Researcher: One residue stands out at this site: a phenylalanine in a loop of the target, the only aromatic among the target residues there. What surrounds it, and what is facing it? The target is a TetR-family transcriptional regulator from Actinomycetes, and the sequence may be just one domain of it. The binder is a nanobody.

Target sequence: MTDDLTARARLRDATIALIAGGDKPTARSVASKAGVSIGLIRHHFGTMDGLLLACDEHIATLIRDAKNDAIRGPLPNVLETLREAGQDNILSYLAHRLTESTPGIDALVDQLAADAASYIQRAIDADLMNPVPNVPVAARMLTIYSLGSLVLAPHLKRLLNIDITADNLTAEPGVTDYVQVQLSLFSSLFTPTLLEQMSAQLEGKEE

Starting nanobody: QVQLQESGGGLVQAGGSLRLSCAASGNPLSLLLMGWYRQAPGKEREFVAAIIYDGKTYYADSVKGRFTISRDNAKNTVYLQMNSLKPEDTAVYYCASLFRSYWGQGTQVTVSS

Modeller: That phenylalanine is F190, counting sequentially along each chain as shown rather than by an antibody scheme. Around it the target offers a mostly greasy helical surface, with V179, L183, L195 and M198, edged by polar residues such as T176, Q180 and S187. A loop carrying L202, E203 and K205 closes one side. In the starting nanobody, Y58 of CDR2 lies against F190, and its side chain hydrogen-bonds to the backbone of S187. L29 and L32 of CDR1 cover T170, V179 and neighbours, while F47 and W103 of the framework reach L195 and L202. All of this is modelled: the structures and the binding effects are computer predictions, with no laboratory measurement behind them.

Researcher: Start in CDR2, then. What does I52L do, swapping one greasy residue for another of the same size?

Modeller: The mutant ranks worse than the starting design, which stays the current lead. I52 rests against the target's L183. With leucine there, the model no longer settles on a reliable placement, so there are no new contacts to read. The two side chains differ only in where they branch, so the likely inference is that shape matters at this spot, not just greasiness.

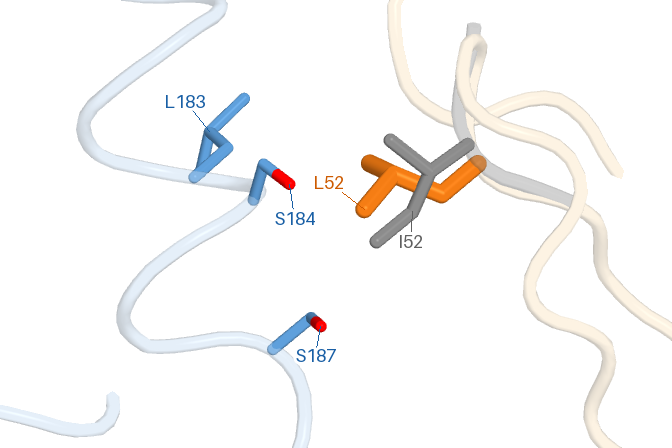
Close-up of I52L, with the old side chain in gray, the new one in orange and the target's L183, S184 and S187 in blue. Only one of the repeated predictions is pictured each time, with dashes for its possible hydrogen bonds; the text follows the consensus of the predictions, so the two can differ.

Researcher: A50 is also in CDR2, and it is tiny. What about A50M?

Modeller: By the model, this mutant is far less likely to bind than the current lead, so A50 stays. The alanine only grazes the target's L195. Methionine is greasy too, which ought to suit a leucine, but it is much longer, and the predicted complex loses its dependable pose. Lack of room is a plausible reason.

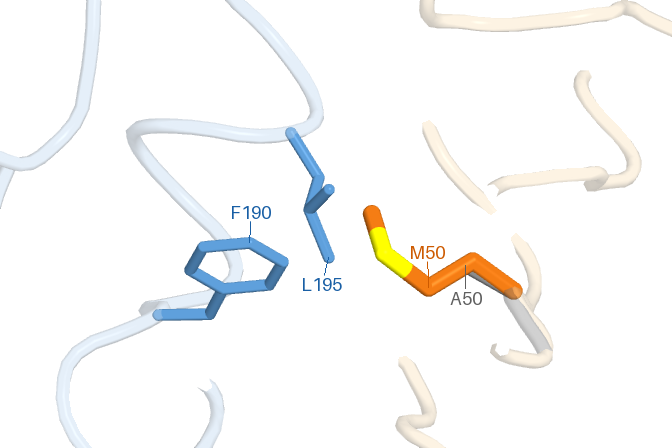
Close-up of A50M, the variant laid onto the earlier design's pose, with the target's F190 and L195.

Researcher: And D54R, which reverses a charge in the same loop?

Modeller: It is expected to reduce affinity greatly, and the lead is unchanged. D54 comes only lightly near the target's S184. Arginine is longer and positive where aspartate is short and negative, and again no trustworthy placement results. Size and charge change together here, so this mutant alone can't say which one hurts.

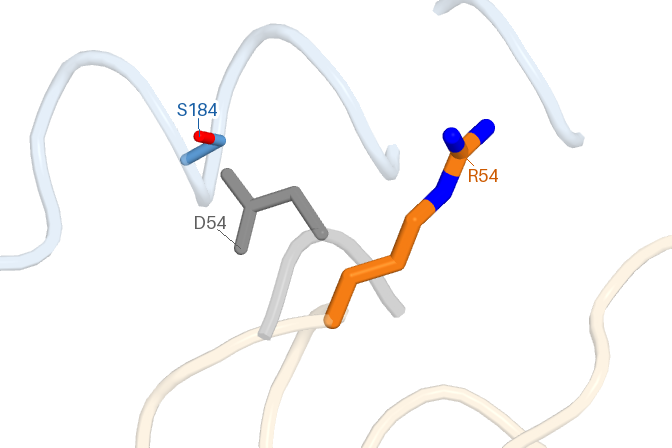
Close-up of D54R beside the target's S184.

Researcher: Move to CDR3. F99L trades an aromatic ring for a smaller greasy side chain. How does it fare?

Modeller: It ranks better, and F99L is carried forward as the current lead. F99 lies against the target's V179 and L183; L99 makes only light contact with the same two. Elsewhere, the backbone of L29 gains a hydrogen bond to T176 and W103 gains contact with G204, while Y37 gives up its packing against L195. My inference is that a smaller greasy residue still suits this patch and lets the surroundings settle, though the contacts don't prove it.

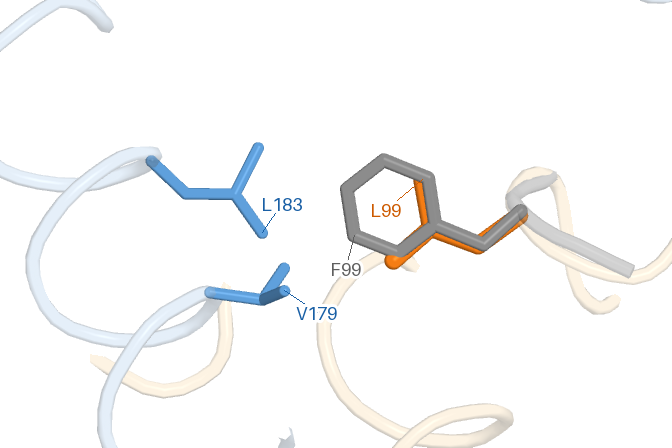
Close-up of F99L with the target's V179 and L183.

Researcher: On that lead, what does Y53F do? It only removes a hydroxyl from a CDR2 tyrosine.

Modeller: The mutant ranks worse, so Y53 is kept. The tyrosine sits against the target's Q180, and the phenylalanine keeps that contact and adds S184. The losses are elsewhere: the backbone hydrogen bonds from L29 to T176 and from F47 to E196, and the packing of I52 against L183. The hydroxyl probably suits these polar surroundings, but the contacts don't show it bonding to anything.

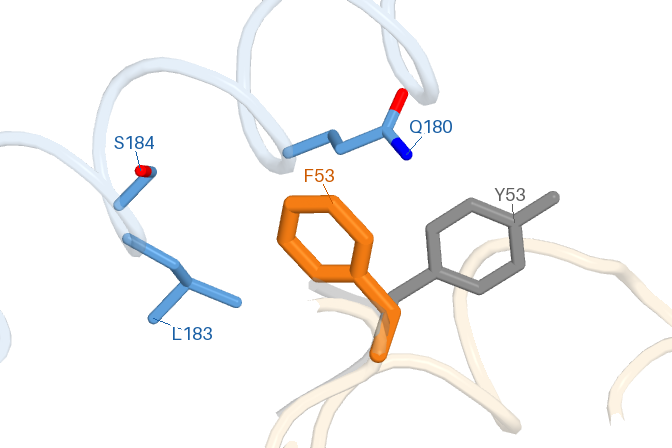
Close-up of Y53F with the target's Q180, L183 and S184.

Researcher: Next is S101G, near the end of CDR3. It strips the side chain away altogether. Better or worse?

Modeller: Better: the mutant is more likely to bind, by the model, and becomes the current lead, now F99L+S101G. S101 packs against the target's L202, and G101 hardly meets it. So a contact shrinks while the ranking rises. The simplest inference is that space is tight here and the smallest residue fits most easily.

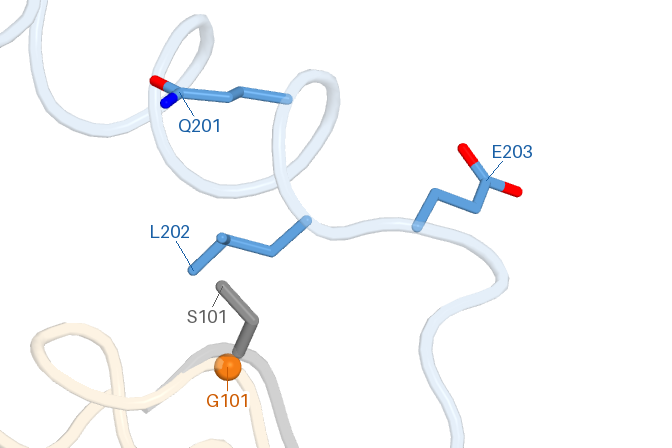
Close-up of S101G with the target's Q201, L202 and E203.

Researcher: L98 is three positions earlier. What happens with L98R?

Modeller: A large drop is predicted, and the lead keeps L98. In the lead, this leucine lies against the target's M198, a greasy partner for a greasy side chain. Arginine brings a positive charge into that setting, and the model finds no placement it can stand behind. Charge set against a greasy surface is the likely cost.

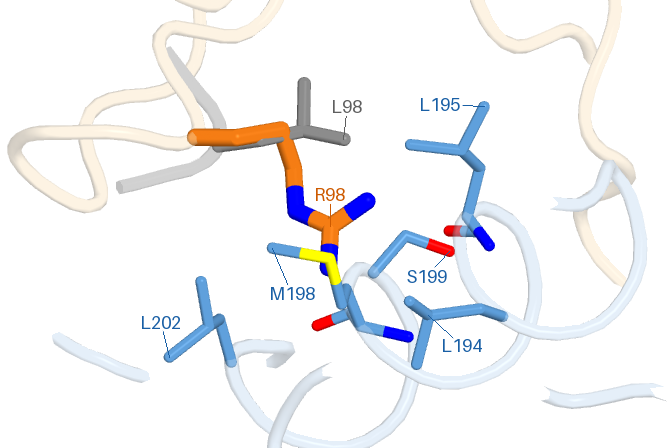
Close-up of L98R, the variant laid onto the earlier design's pose, with the target's L194, L195, M198, S199 and L202.

Researcher: Back to position 101, now a glycine. Could G101Y make use of L202?

Modeller: It does reach L202, yet it ranks far worse than the lead, and the glycine stays. Y101 packs against L202 where G101 had only a light touch. In exchange, F47 loses its contact with the target's P192. A bulky ring seems to cost more here than its new contact returns.

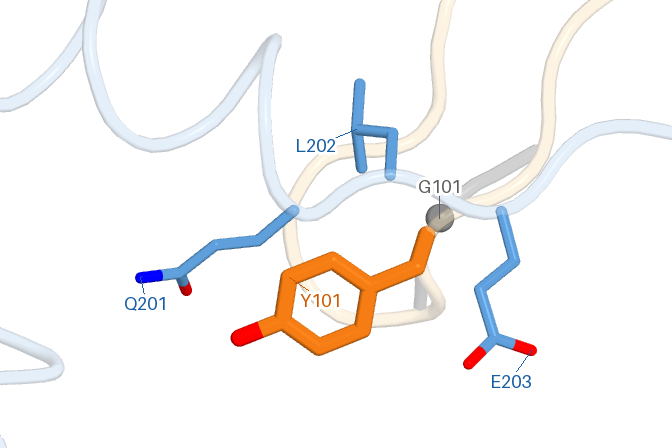
Close-up of G101Y with the target's Q201, L202 and E203.

Researcher: Then something smaller and greasy at the same place: G101V?

Modeller: Still far less likely to bind, by the model, so the lead doesn't change. V101 also packs against the target's L202, a reasonable greasy match. This time the loss is the hydrogen bond from the backbone of F47 to E196. Even a modest side chain appears to be too much at this position.

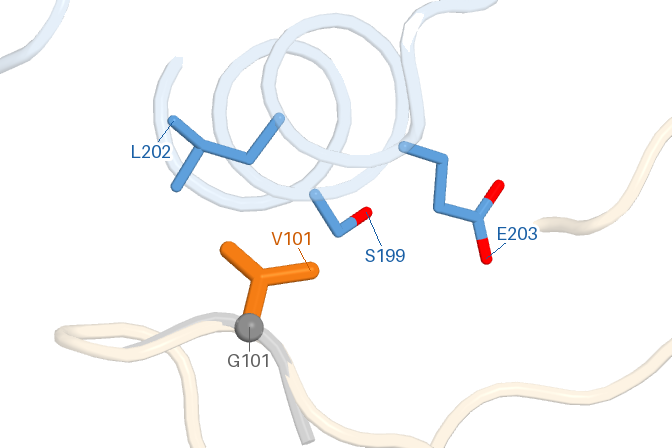
Close-up of G101V with the target's S199, L202 and E203.

Researcher: And G101L, which is greasy but longer and more flexible than valine?

Modeller: This mutation, too, is expected to reduce affinity greatly, and G101 remains in the lead. The light touch on the target's L202 isn't replaced by anything readable, because the model gives no dependable pose. That fits the same inference about crowding.

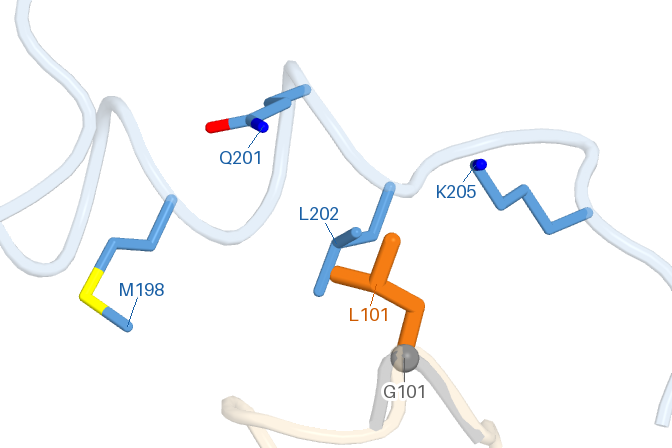
Close-up of G101L, the variant laid onto the earlier design's pose, with the target's M198, Q201, L202 and K205.

Researcher: Now CDR1. L29Y puts an aromatic ring where a leucine was. What does the model say?

Modeller: It ranks far worse, and L29 stays in the lead. The leucine packs against the target's T170 and V179, and its backbone hydrogen-bonds to T176. Y29 meets V175 and V179 instead, without T170 or the bond to T176. The whole pose shifts, and L32 lets go of T176 and L183. The larger ring may be what pushes the loop out of place.

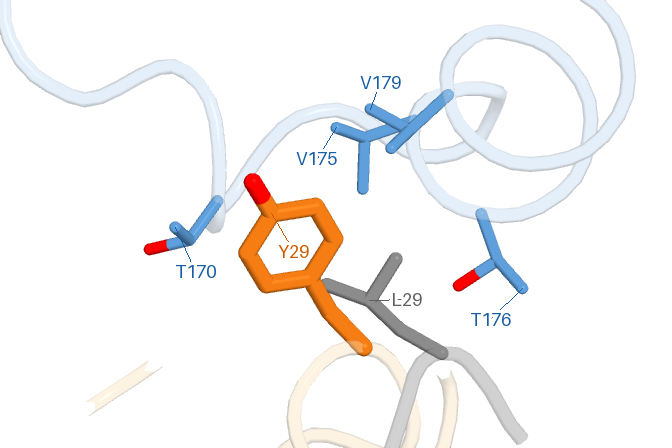
Close-up of L29Y with the target's T170, V175, T176 and V179.

Researcher: D54 again, but with a gentler change: D54N keeps the size and drops the charge.

Modeller: The mutant ranks worse, though not by the wide margin seen with arginine, and the aspartate is retained. In the lead, D54 hydrogen-bonds to the target's S184, and N54 does the same. The contacts therefore don't explain the drop. What differs is the negative charge, so perhaps the charge itself helps, but that is only an inference.

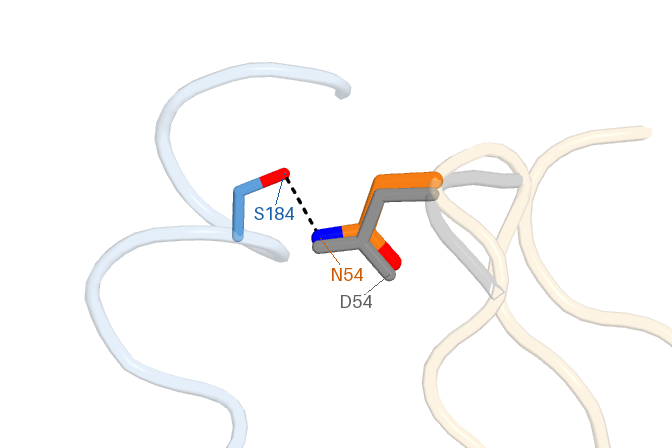
Close-up of D54N with the target's S184.

Researcher: What about Y59M, at the far end of CDR2?

Modeller: It ranks level with the lead, so it isn't adopted and Y59 stays. Tyrosine and methionine each make only slight contact with the target's P192. Y102 picks up contact with E206, with no visible benefit to the ranking. A side chain that does so little at the interface can plausibly be swapped without much effect.

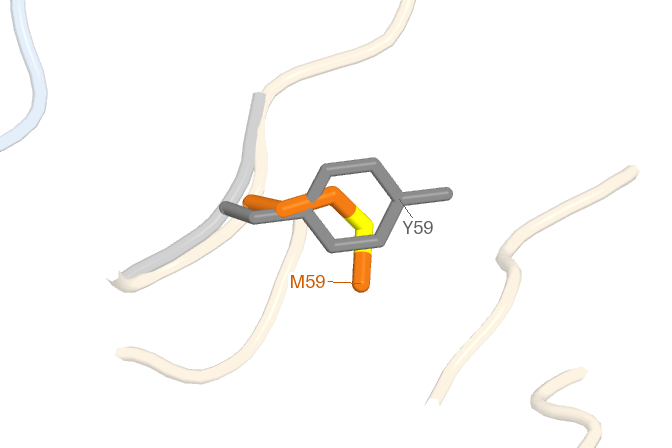
Close-up of Y59M, where no target residue is close enough to be drawn.

Researcher: One more kind of side chain at 101: G101D, small and negative, with the target's K205 nearby.

Modeller: It is expected to reduce affinity, less severely than tyrosine, valine or leucine did, and the lead keeps G101. D101 packs against both L202 and K205, where the glycine only brushed L202. Opposite charges should favour the lysine contact, yet the ranking still falls. Once more, the likely reading is that any side chain here costs more than it earns.

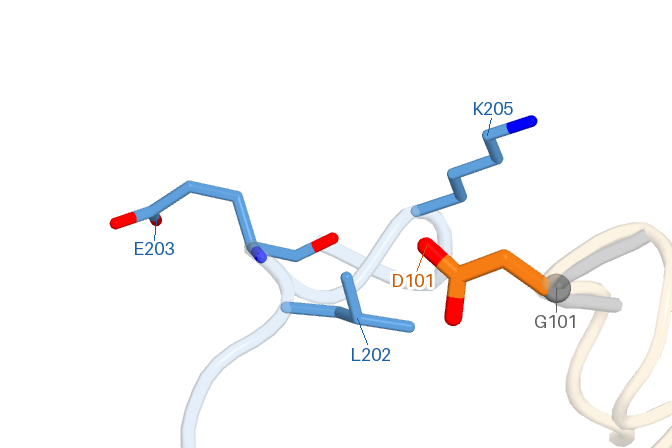
Close-up of G101D with the target's L202, E203 and K205.

Researcher: That leaves the residue facing F190. How does Y58W do?

Modeller: The mutant ranks better and becomes the current lead, F99L+S101G+Y58W. Y58 packs against the target's F190 and L195, and its side chain hydrogen-bonds to the backbone of S187. W58 keeps both packing contacts, adds S187, and bonds to the backbone of F190 instead. L32 loses L183 and I52 loses S187, so there is a price. A larger aromatic surface against F190 and L195 is the probable advantage.

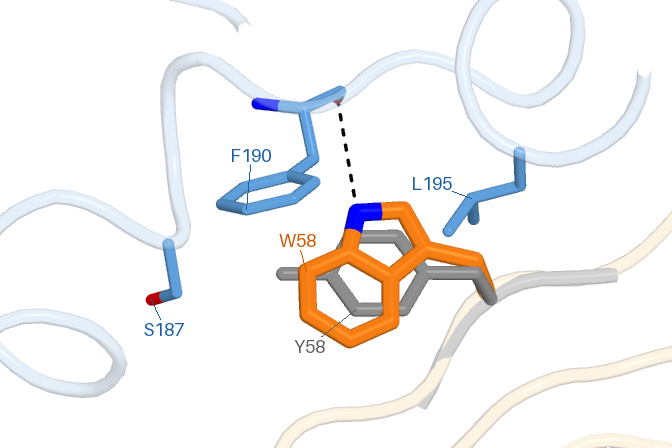
Close-up of Y58W with the target's S187, F190 and L195.

Researcher: With W58 in place, does L29Y behave as it did before?

Modeller: No, this time it ranks about the same as the lead, which still keeps L29. In this background, the leucine packs against the target's T170 and V179. Y29 holds both, adds V175 and T176, and its backbone hydrogen-bonds to T176. Those extra contacts bring no predicted gain, and nothing in them says why. The same mutation was strongly unfavourable with Y58, so its effect depends on the background.

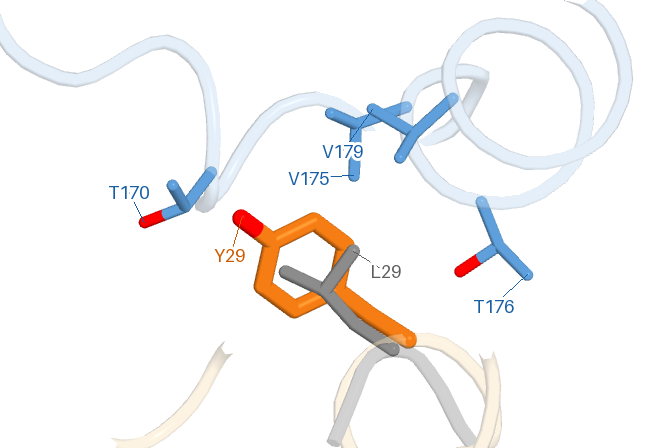
Close-up of L29Y, in the W58 background, with the target's T170, V175, T176 and V179.

Researcher: So which design ends up on top?

Modeller: The lead with F99L+S101G+Y58W, which ranks far better than the starting nanobody. Each of the three mutations was an improvement when added singly to the lead of its moment. The predicted interface is a confident one.

Final design: QVQLQESGGGLVQAGGSLRLSCAASGNPLSLLLMGWYRQAPGKEREFVAAIIYDGKTWYADSVKGRFTISRDNAKNTVYLQMNSLKPEDTAVYYCASLLRGYWGQGTQVTVSS

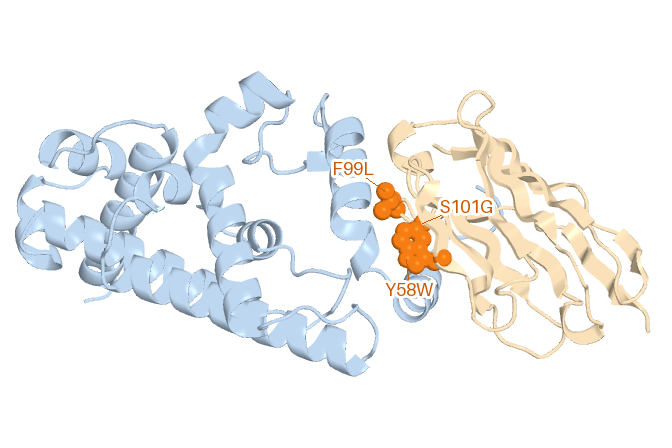
The whole final complex, with the target in pale blue, the binder in pale orange and the side chains that differ from the start as orange spheres.

Researcher: What does this target want from a binder, then?

Modeller: At position 58, the predictions favor a large aromatic: tryptophan over tyrosine, set against F190 and L195. At 101 they favor glycine. Serine ranked below it, aspartate was worse, and tyrosine, valine and leucine were far worse, even when they gained contact with L202.

Researcher: And the greasy positions?

Modeller: Keep them greasy, but mind the size and shape. Leucine beats phenylalanine at 99, near V179 and L183. Isoleucine beats leucine at 52, against L183. Alanine is preferred to methionine at 50, beside L195. At 98, avoid arginine; leucine is the safer choice, although it has no listed contact in the final pose. At 29, leucine is the steady option, since tyrosine was harmful in one background and neutral in another.

Researcher: Which polar side chains matter?

Modeller: Tyrosine at 53, by Q180, is favored over phenylalanine. Aspartate at 54 is favored over asparagine and strongly over arginine, and in the final pose it hydrogen-bonds to Q180. Position 59 tolerates methionine.

Researcher: What remains untested?

Modeller: L32, Y37, F47, K56 and W103 all contact the target in the final pose, but no mutation probes them, so their importance is only suggested by their contacts. The broad lesson is that added contact isn't enough by itself: predictions here favor a broad aromatic at F190, fitted greasy side chains on the helices, and almost nothing at 101.